Mutations in a minibinder against a Bacteroidota transposase

The target is a Bacteroidota protein of the group "transposase and inactivated derivatives", or possibly one domain of it.

Target sequence: MKTTQMPFIKIYIHFVFSTINRIPFLNSTEVRVKVWKHIKENASSKGIYLDMINGYSDHCHCLISLGSNQNIEKIIQLIKGESSFWINKNQLTKDKFAWQD

Starting binder sequence: GVRVRVIFQVPADDPEAQKIAAEFRAALKEAIEKDENPEEEIERLVEEARELLKENAKKNGDPGAASIKLKDLDVN

This is the structural model for those sequences.
């Protein structure tokens, strides 16, 4: 029987989340671009490798490289929570913004 | 609410697997960048990559080195 060390595994994840009730809060292209840019910058500042983010008026697609000591559930909660706070703080949408729980 | 898909689990010390993953990551980035609703293209790319990575793992005698799973995850 051959004894082999498990190699380090690189994990890449795609995830999608929607606005509450799929309300098209982000139907302005200018607002959407600002939101994606902010999410990417904030993720970078927290050591999250967000390879790509895009979406439409009612949803967001994220592609990330997951670090060995990172928890995907916590990353998703951080991205959703911080972005929702930031969007509302900057009054980027007509009504109070929320992602779907 | 969140649909989560683990796209690739790739051994760091397998250059061919890393090349396959890099090519498909580039394609996935392009699909997400160009299309605001890229779900069908992502699924197609992920299945193609899964097959190539599985074949590569068989050649190396390590069939569990790459896996892709789609999961629904409730995150608040």
């Amino acid at each position: 029987m051959k004894t082999t060390q498990m190699p380090f595994i690189k994990i890449y994840i795609h995830f999608v989340f929607s606005t509450i009730n799929r309300i098209p809060f982000l139907n302005s292209t200018e607002v959407r671009v600002k939101v994606w840019k902010h999410i990417k910058e904030n993720a970078s500042s927290k050591g999250i490798y967000l390879d790509m983010i895009n979406g439409y008026s009612d949803h967001c697609h994220c592609l990330i490289s997951l670090g060995s000591n990172q928890n995907i559930e916590k990353i998703i909660q951080l991205i959703k929570g911080e972005s929702s706070f930031w969007i509302n703080k900057n009054q980027l949408t007509k009504d109070k913004f929320a992602w779907q729980d | 609410g969140v649909r989560v898909r683990v796209i690739f689990q790739v051994p760091a010390d397998d250059p061919e697997a890393q090349k396959i993953a890099a090519e498909f990551r580039a394609a996935l980035k392009e699909a997400i960048e160009k299309d605001e609703n890229p779900e069908e293209e992502i699924e197609r790319l992920v299945e193609e990559a899964r097959e190539l990575l599985k074949e590569n793992a068989k050649k190396n005698g390590d069939p569990g080195a790459a896996s892709i799973k789609l999961k629904d995850l409730d995150v608040n």

All structures and binding outcomes described here are computed predictions, not measurements.

Round 1. For this binder, mutating Gln9 to Thr and Ile32 to Phe is predicted to hinder binding severely. In the starting design, binder Gln9 rests against target Ile9, while Ile32, on the binder's first helix, fits against target Met52, Asn54 and Leu63. The variant cannot be placed reliably on the target. The ring may be too bulky for that site, although neither mutation is tested alone.

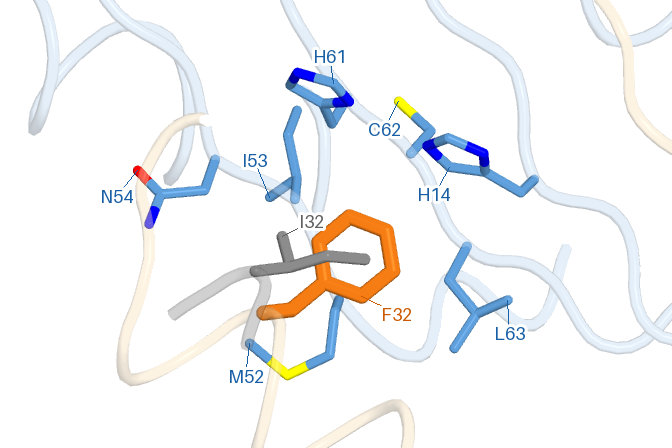
Ile32 to Phe, with the old side chain in gray, the new one in orange and target residues, including Met52, Asn54 and Leu63, in blue. These views use one predicted model apiece and draw its polar contacts as dashes; some don't hold up in repeat predictions, and the text doesn't count them.

Round 2. With Val2 to Met and Leu73 to Gly, the binder's affinity is estimated to be close to that of the current lead, still the starting design. Val2 touches target Phe15, Phe17, Ile76 and Lys80, of which methionine keeps only Phe17 and Ile76. Binder Gly1 shifts its backbone bonding from target Asp101 to Ser18, and binder position 73 makes no lasting contact either way.

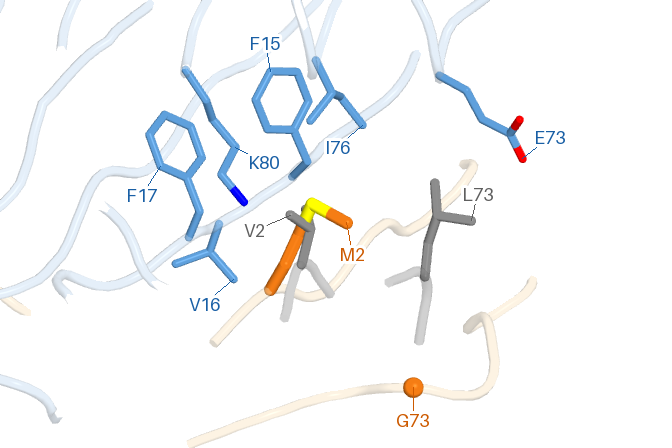
Val2 to Met and Leu73 to Gly, with target Phe15, Phe17, Ile76 and Lys80.

Round 3. The binder containing Ile7 to Phe and Gln9 to Phe is predicted to bind more tightly, and becomes the current lead. Ile7 touches target Tyr12, Ile13 and His14, whereas both new rings settle against Tyr12. Binder Phe9 also takes over from Val10 a backbone hydrogen bond to target Lys10. Aromatic packing around the tyrosine plausibly explains the gain, but the credit belongs to the pair.

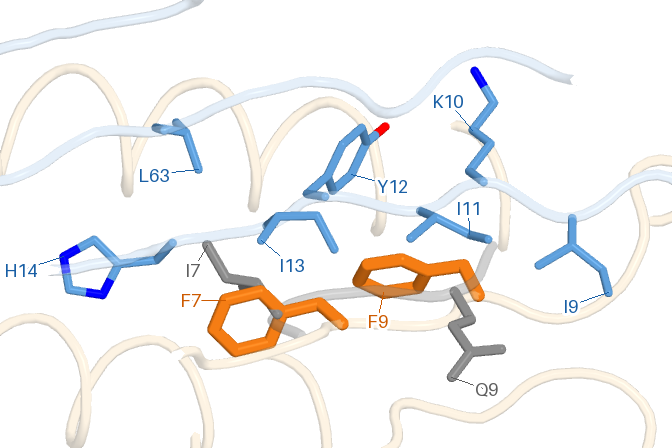
Ile7 to Phe and Gln9 to Phe beside target Lys10, Tyr12 and His14.

Round 4. The computed effect of Val2 to Tyr and Arg3 to Met on binding is negative. Binder position 3 keeps its backbone bond to target Val16, but the tyrosine loses valine's contacts with target Phe15 and Lys80, and binder Val75 leaves target Glu73. Methionine at position 2 gives up the same Phe15 and Lys80 contacts in a neutral variant, so that loss is an incomplete explanation.

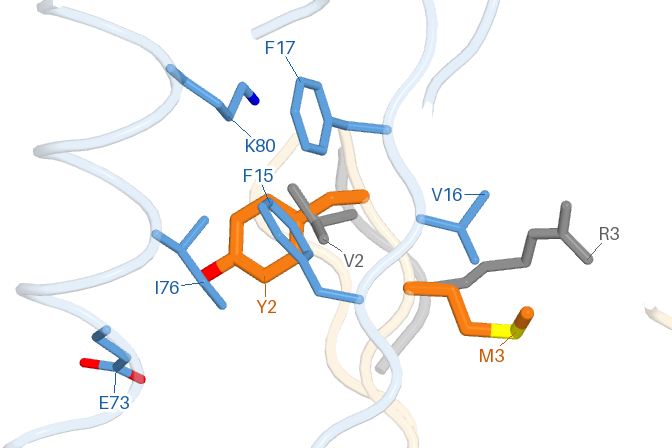
Val2 to Tyr and Arg3 to Met near target Phe15, Val16 and Phe17.

Round 5. With Arg5 to Ser and Phe8 to Gln applied, binding is expected to be maintained, and the current lead stays. Binder position 5 bonds to target His14 through its backbone, which serine does too. Gln8 preserves the phenylalanine's contact with target Ile11 and adds Ile9, while binder Lys29 parts from target Asp51.

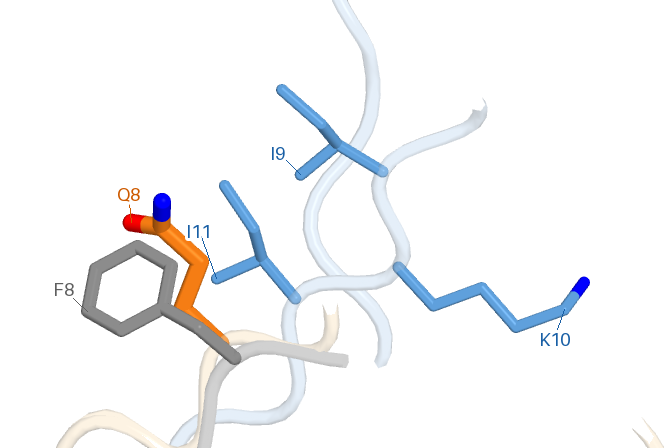
Phe8 to Gln beside target Ile9, Lys10 and Ile11.

Round 6. For this binder, Gly1 to Val with Arg25 to Glu is predicted to hinder binding greatly. Val1 retains the backbone bond to target Asp101. Arg25 forms a salt bridge with target Asp51 and a hydrogen bond to Ser65; glutamate loses both, keeping only the contact with target Tyr12. Replacing a complementary charge with a repelling one is the likeliest cause.

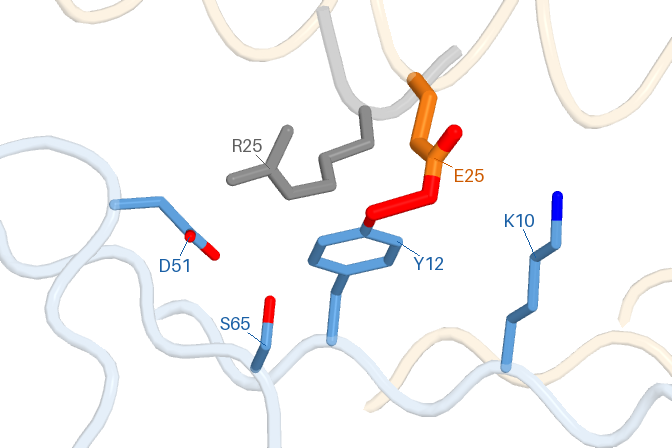
Arg25 to Glu near target Tyr12, Asp51 and Ser65.

Round 7. With Ile32 to Glu and Glu36 to Trp, the binder's affinity is estimated to be far below that of the current lead. In the lead, Ile32 nestles against target His14, Met52 and Leu63, and binder Glu36 lies along target Gly55 and Tyr56, with backbone hydrogen bonds to His59 and His61. No dependable arrangement emerges for the variant. Burying a charge may be costly, as may crowding the loop.

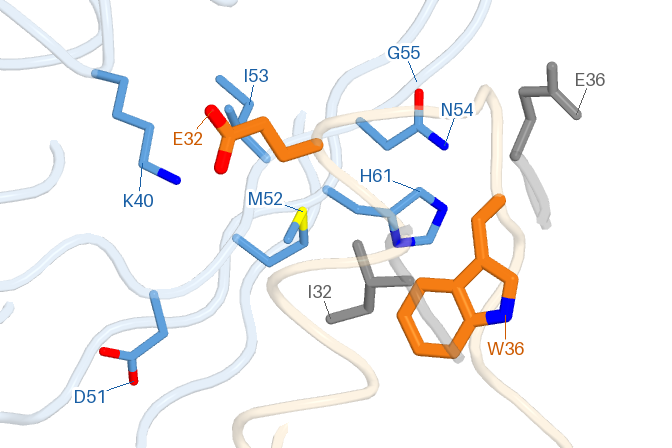
Ile32 to Glu and Glu36 to Trp, overlaid on the earlier pose near target Met52, Asn54, Gly55 and His61.

Round 8. The binder containing Gln18 to Val and Ile32 to Lys is predicted to bind much more loosely. Its placement is uncertain, so new contacts cannot be read. Gln18 has no stable target contact, which casts suspicion on position 32. Aromatic, acidic and basic replacements there all accompany large losses, suggesting a site suited to a moderately sized aliphatic side chain.

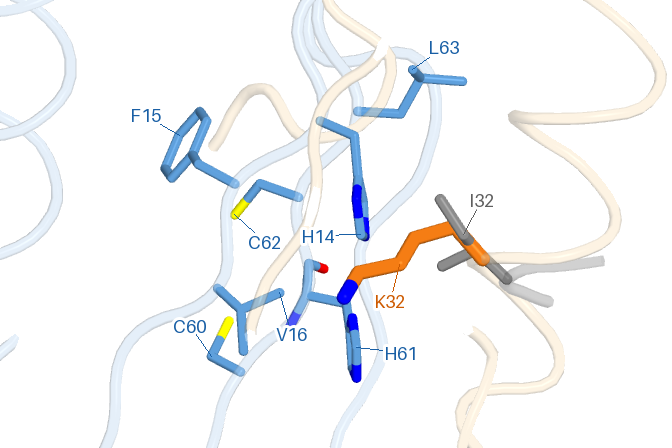
Ile32 to Lys, overlaid on the earlier pose near target His14, His61 and Leu63.

Round 9. The modelled effect of Phe7 to Gln and Phe8 to Trp on binding is strongly negative. Binder Gln7 only grazes the target, while Trp8 leaves target Ile11, takes over Phe7's backbone bond and packing with target Tyr12, and reaches Leu63. Binder Val6 now bonds to target His14, and binder Phe9 loses its bond to target Lys10. The strand appears to slip into a less favorable register.

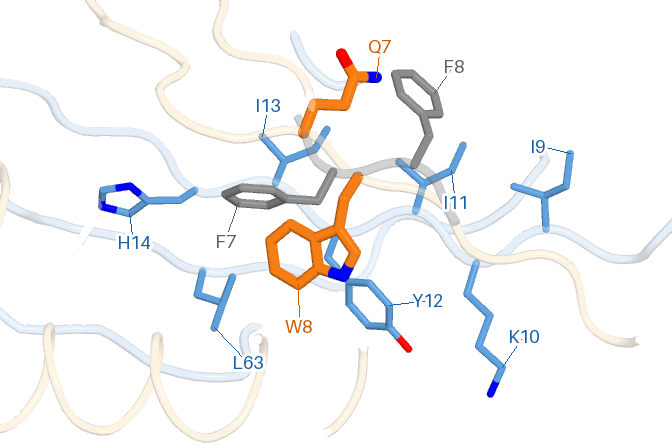
Phe7 to Gln and Phe8 to Trp beside target Ile11, Tyr12 and Leu63.

Round 10. With Val2 to Arg and Glu39 to Lys applied, binding is expected to be sharply reduced. The variant finds no convincing position on the target. In the lead, binder Glu39 merely brushes target His14, whereas Val2 occupies a largely nonpolar site beside target Lys80, probably a poor setting for a long, positive side chain.

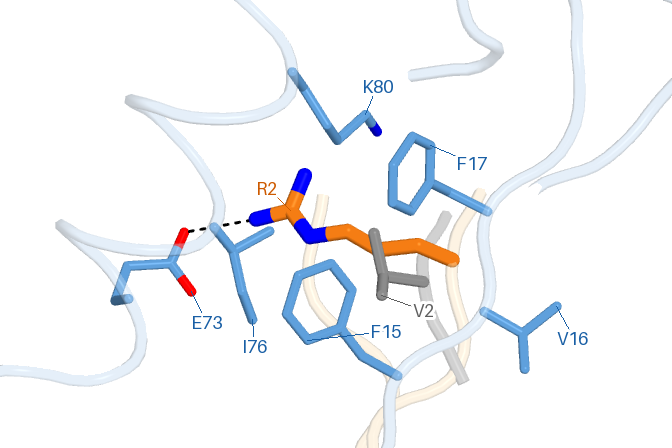
Val2 to Arg near target Phe15, Phe17, Ile76 and Lys80.

Round 11. For this binder, Gly1 to Phe with Arg5 to Gln is predicted to be binding-neutral. Both positions keep their backbone bonds, to target Asp101 and His14 respectively, and glutamine adds a hydrogen bond to that histidine. Contacts with target Asp51 and Glu73 are lost elsewhere and one with Ile9 is gained. Neither mutation is kept.

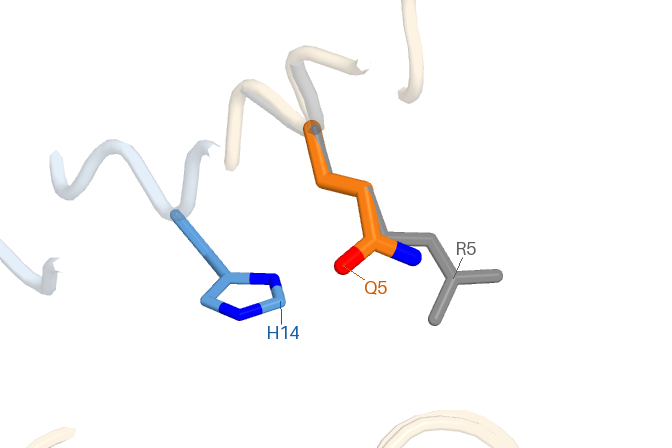
Arg5 to Gln beside target His14.

Round 12. With Phe7 to Tyr and Phe9 to Tyr, the binder's affinity is estimated to be much lower than that of the current lead. Their backbone bonds survive and Tyr7 reaches target His14, but binder Tyr9 no longer leans on target Tyr12. Binder Arg25 and Glu36 also lose hydrogen bonds to target Ser65 and His61. The added hydroxyls may fit poorly here and disturb the wider interface.

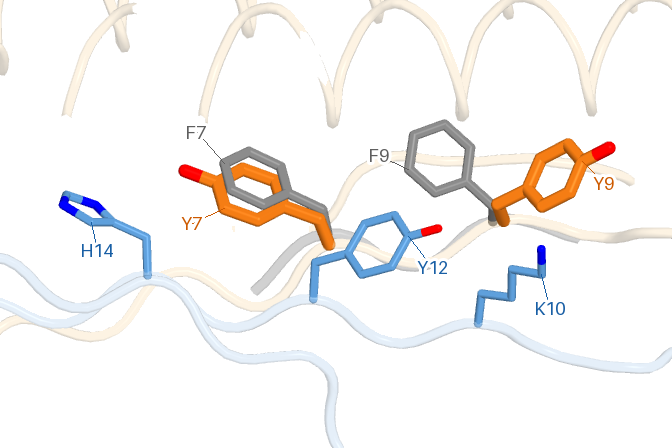
Phe7 to Tyr and Phe9 to Tyr beside target Lys10, Tyr12 and His14.

Round 13. The binder containing Val2 to Leu and Phe8 to Ile is predicted to bind more loosely. Ile8 still meets target Ile11. Leucine retains target Phe15 and Ile76 but loses Phe17 and Lys80, and binder Gly1 switches from target Asp101 to Ser18. As with methionine and tyrosine, a larger side chain seems to fit the site less completely.

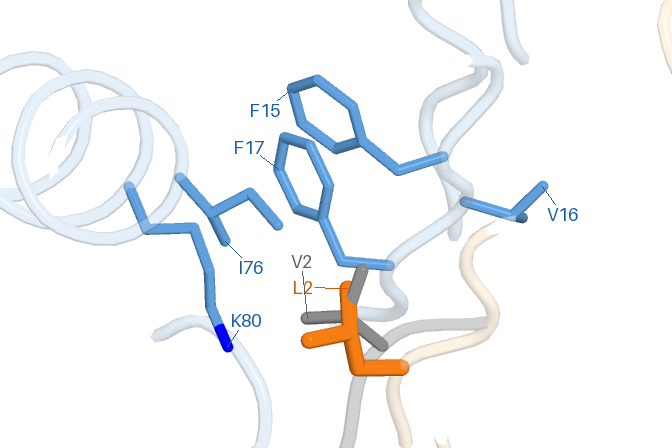
Val2 to Leu near target Phe15, Phe17, Ile76 and Lys80.

Round 14. The computed effect of Val2 to Thr and Phe8 to Gln on binding is positive, and this variant becomes the current lead. Threonine, shaped like valine, keeps target Phe15, Phe17 and Ile76 while turning the Lys80 contact into a hydrogen bond. Binder Gln8 retains target Ile11 and, along with binder Val10, gains target Ile9. Gln8's appearance in the neutral round 5 points toward threonine, but neither mutation is isolated.

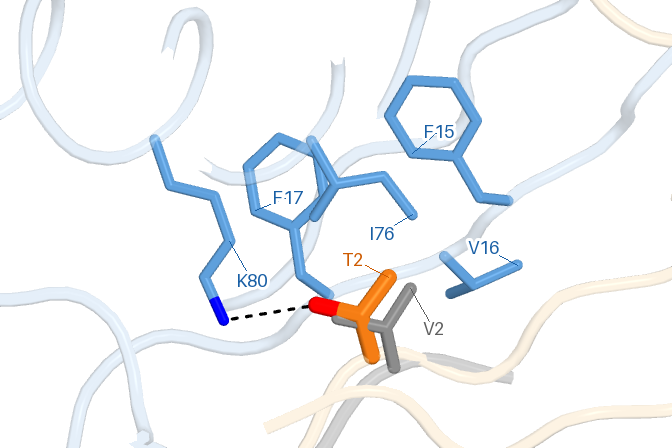
Val2 to Thr near target Phe15, Phe17, Ile76 and Lys80.

Round 15. With Arg5 to Ser and Ala12 to Glu applied, binding is expected to be reduced. Binder Ser5 keeps the backbone bond to target His14, and binder position 12 scarcely reaches target Phe8 before or after. Binder Val10 loses target Ile9, but the contacts offer no clear explanation.

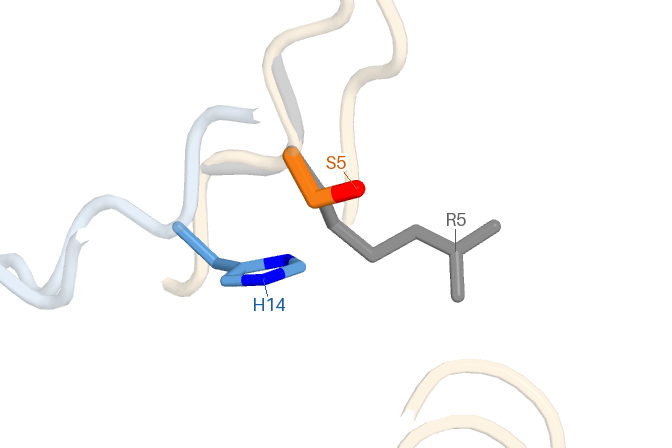
Arg5 to Ser beside target His14.

Round 16. For this binder, Phe24 to Asp with Glu36 to Tyr is predicted to hinder binding severely, leaving no trustworthy model of the complex. Phe24 hardly contacts target Tyr12, so aspartate may instead harm the binder's own fold. Replacing binder Glu36 with an aromatic residue may also disrupt its fit against target Gly55 and Tyr56, as suspected in round 7.

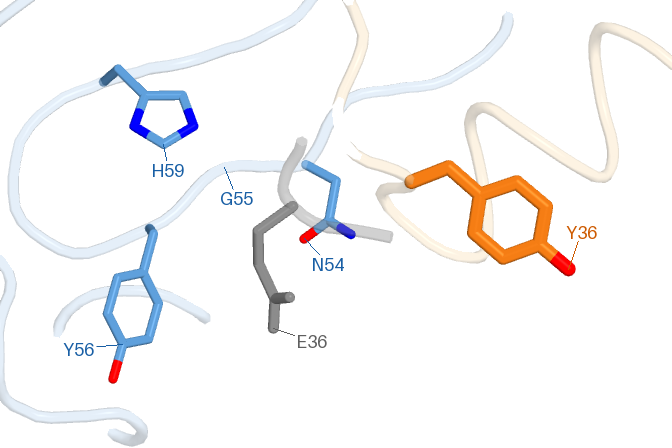
Glu36 to Tyr, overlaid on the earlier pose near target Gly55, Tyr56 and His59.

Round 17. With Ala12 to Glu and Ala22 to Asp, the binder's affinity is estimated to be close to that of the current lead, which stays. Position 22 trades a glancing contact with target Tyr12 for a salt bridge to target Lys10, while binder Glu12 remains peripheral. Lost packing of binder Val10 against target Ile9, and of binder Arg25 against target Asp51, may offset the new bridge.

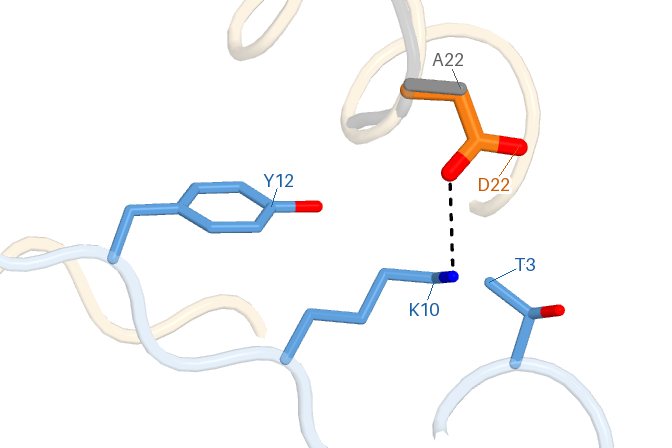
Ala22 to Asp near target Thr3, Lys10 and Tyr12.

The best design is that of round 14, carrying Val2 to Thr, Ile7 to Phe, Phe8 to Gln and Gln9 to Phe. It is predicted to bind far better than the starting design, with a confidently modelled interface.

Final binder sequence: GTRVRVFQFVPADDPEAQKIAAEFRAALKEAIEKDENPEEEIERLVEEARELLKENAKKNGDPGAASIKLKDLDVN

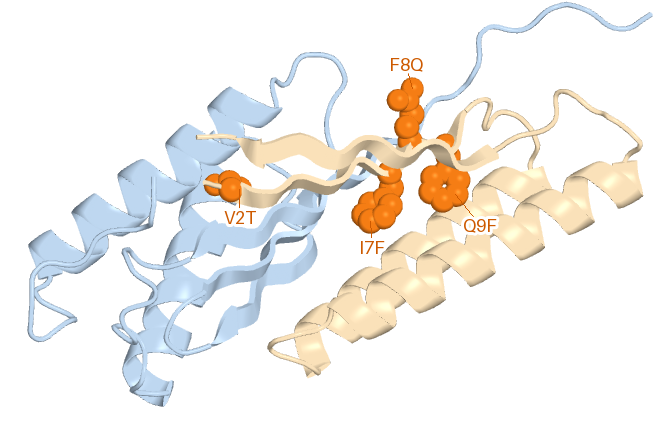
The final complex, with the target in pale blue, the binder in pale orange and the side chains that differ from the start as orange spheres.

The predictions favor a binder strand that pairs its backbone with target Lys10, Tyr12, His14 and Val16. On that strand they favor phenylalanines at positions 7 and 9 against target Tyr12, and a small branched residue at position 2, particularly threonine bonding to target Lys80, accompanied by glutamine at binder position 8. Beyond the strand, they favor keeping binder Arg25 opposite target Asp51, aliphatic Ile32 against target Met52 and Leu63, and Glu36 along target Gly55 and Tyr56.

Binder positions 1 and 5, which act mainly through the backbone, appear more tolerant. The predictions argue against larger residues at position 2, tyrosines at 7 and 9, glutamine at 7 with tryptophan at 8, acids at 24 or 25, charge or a ring at 32, and aromatics at 36. Because mutations come in pairs, each single-position preference remains an inference.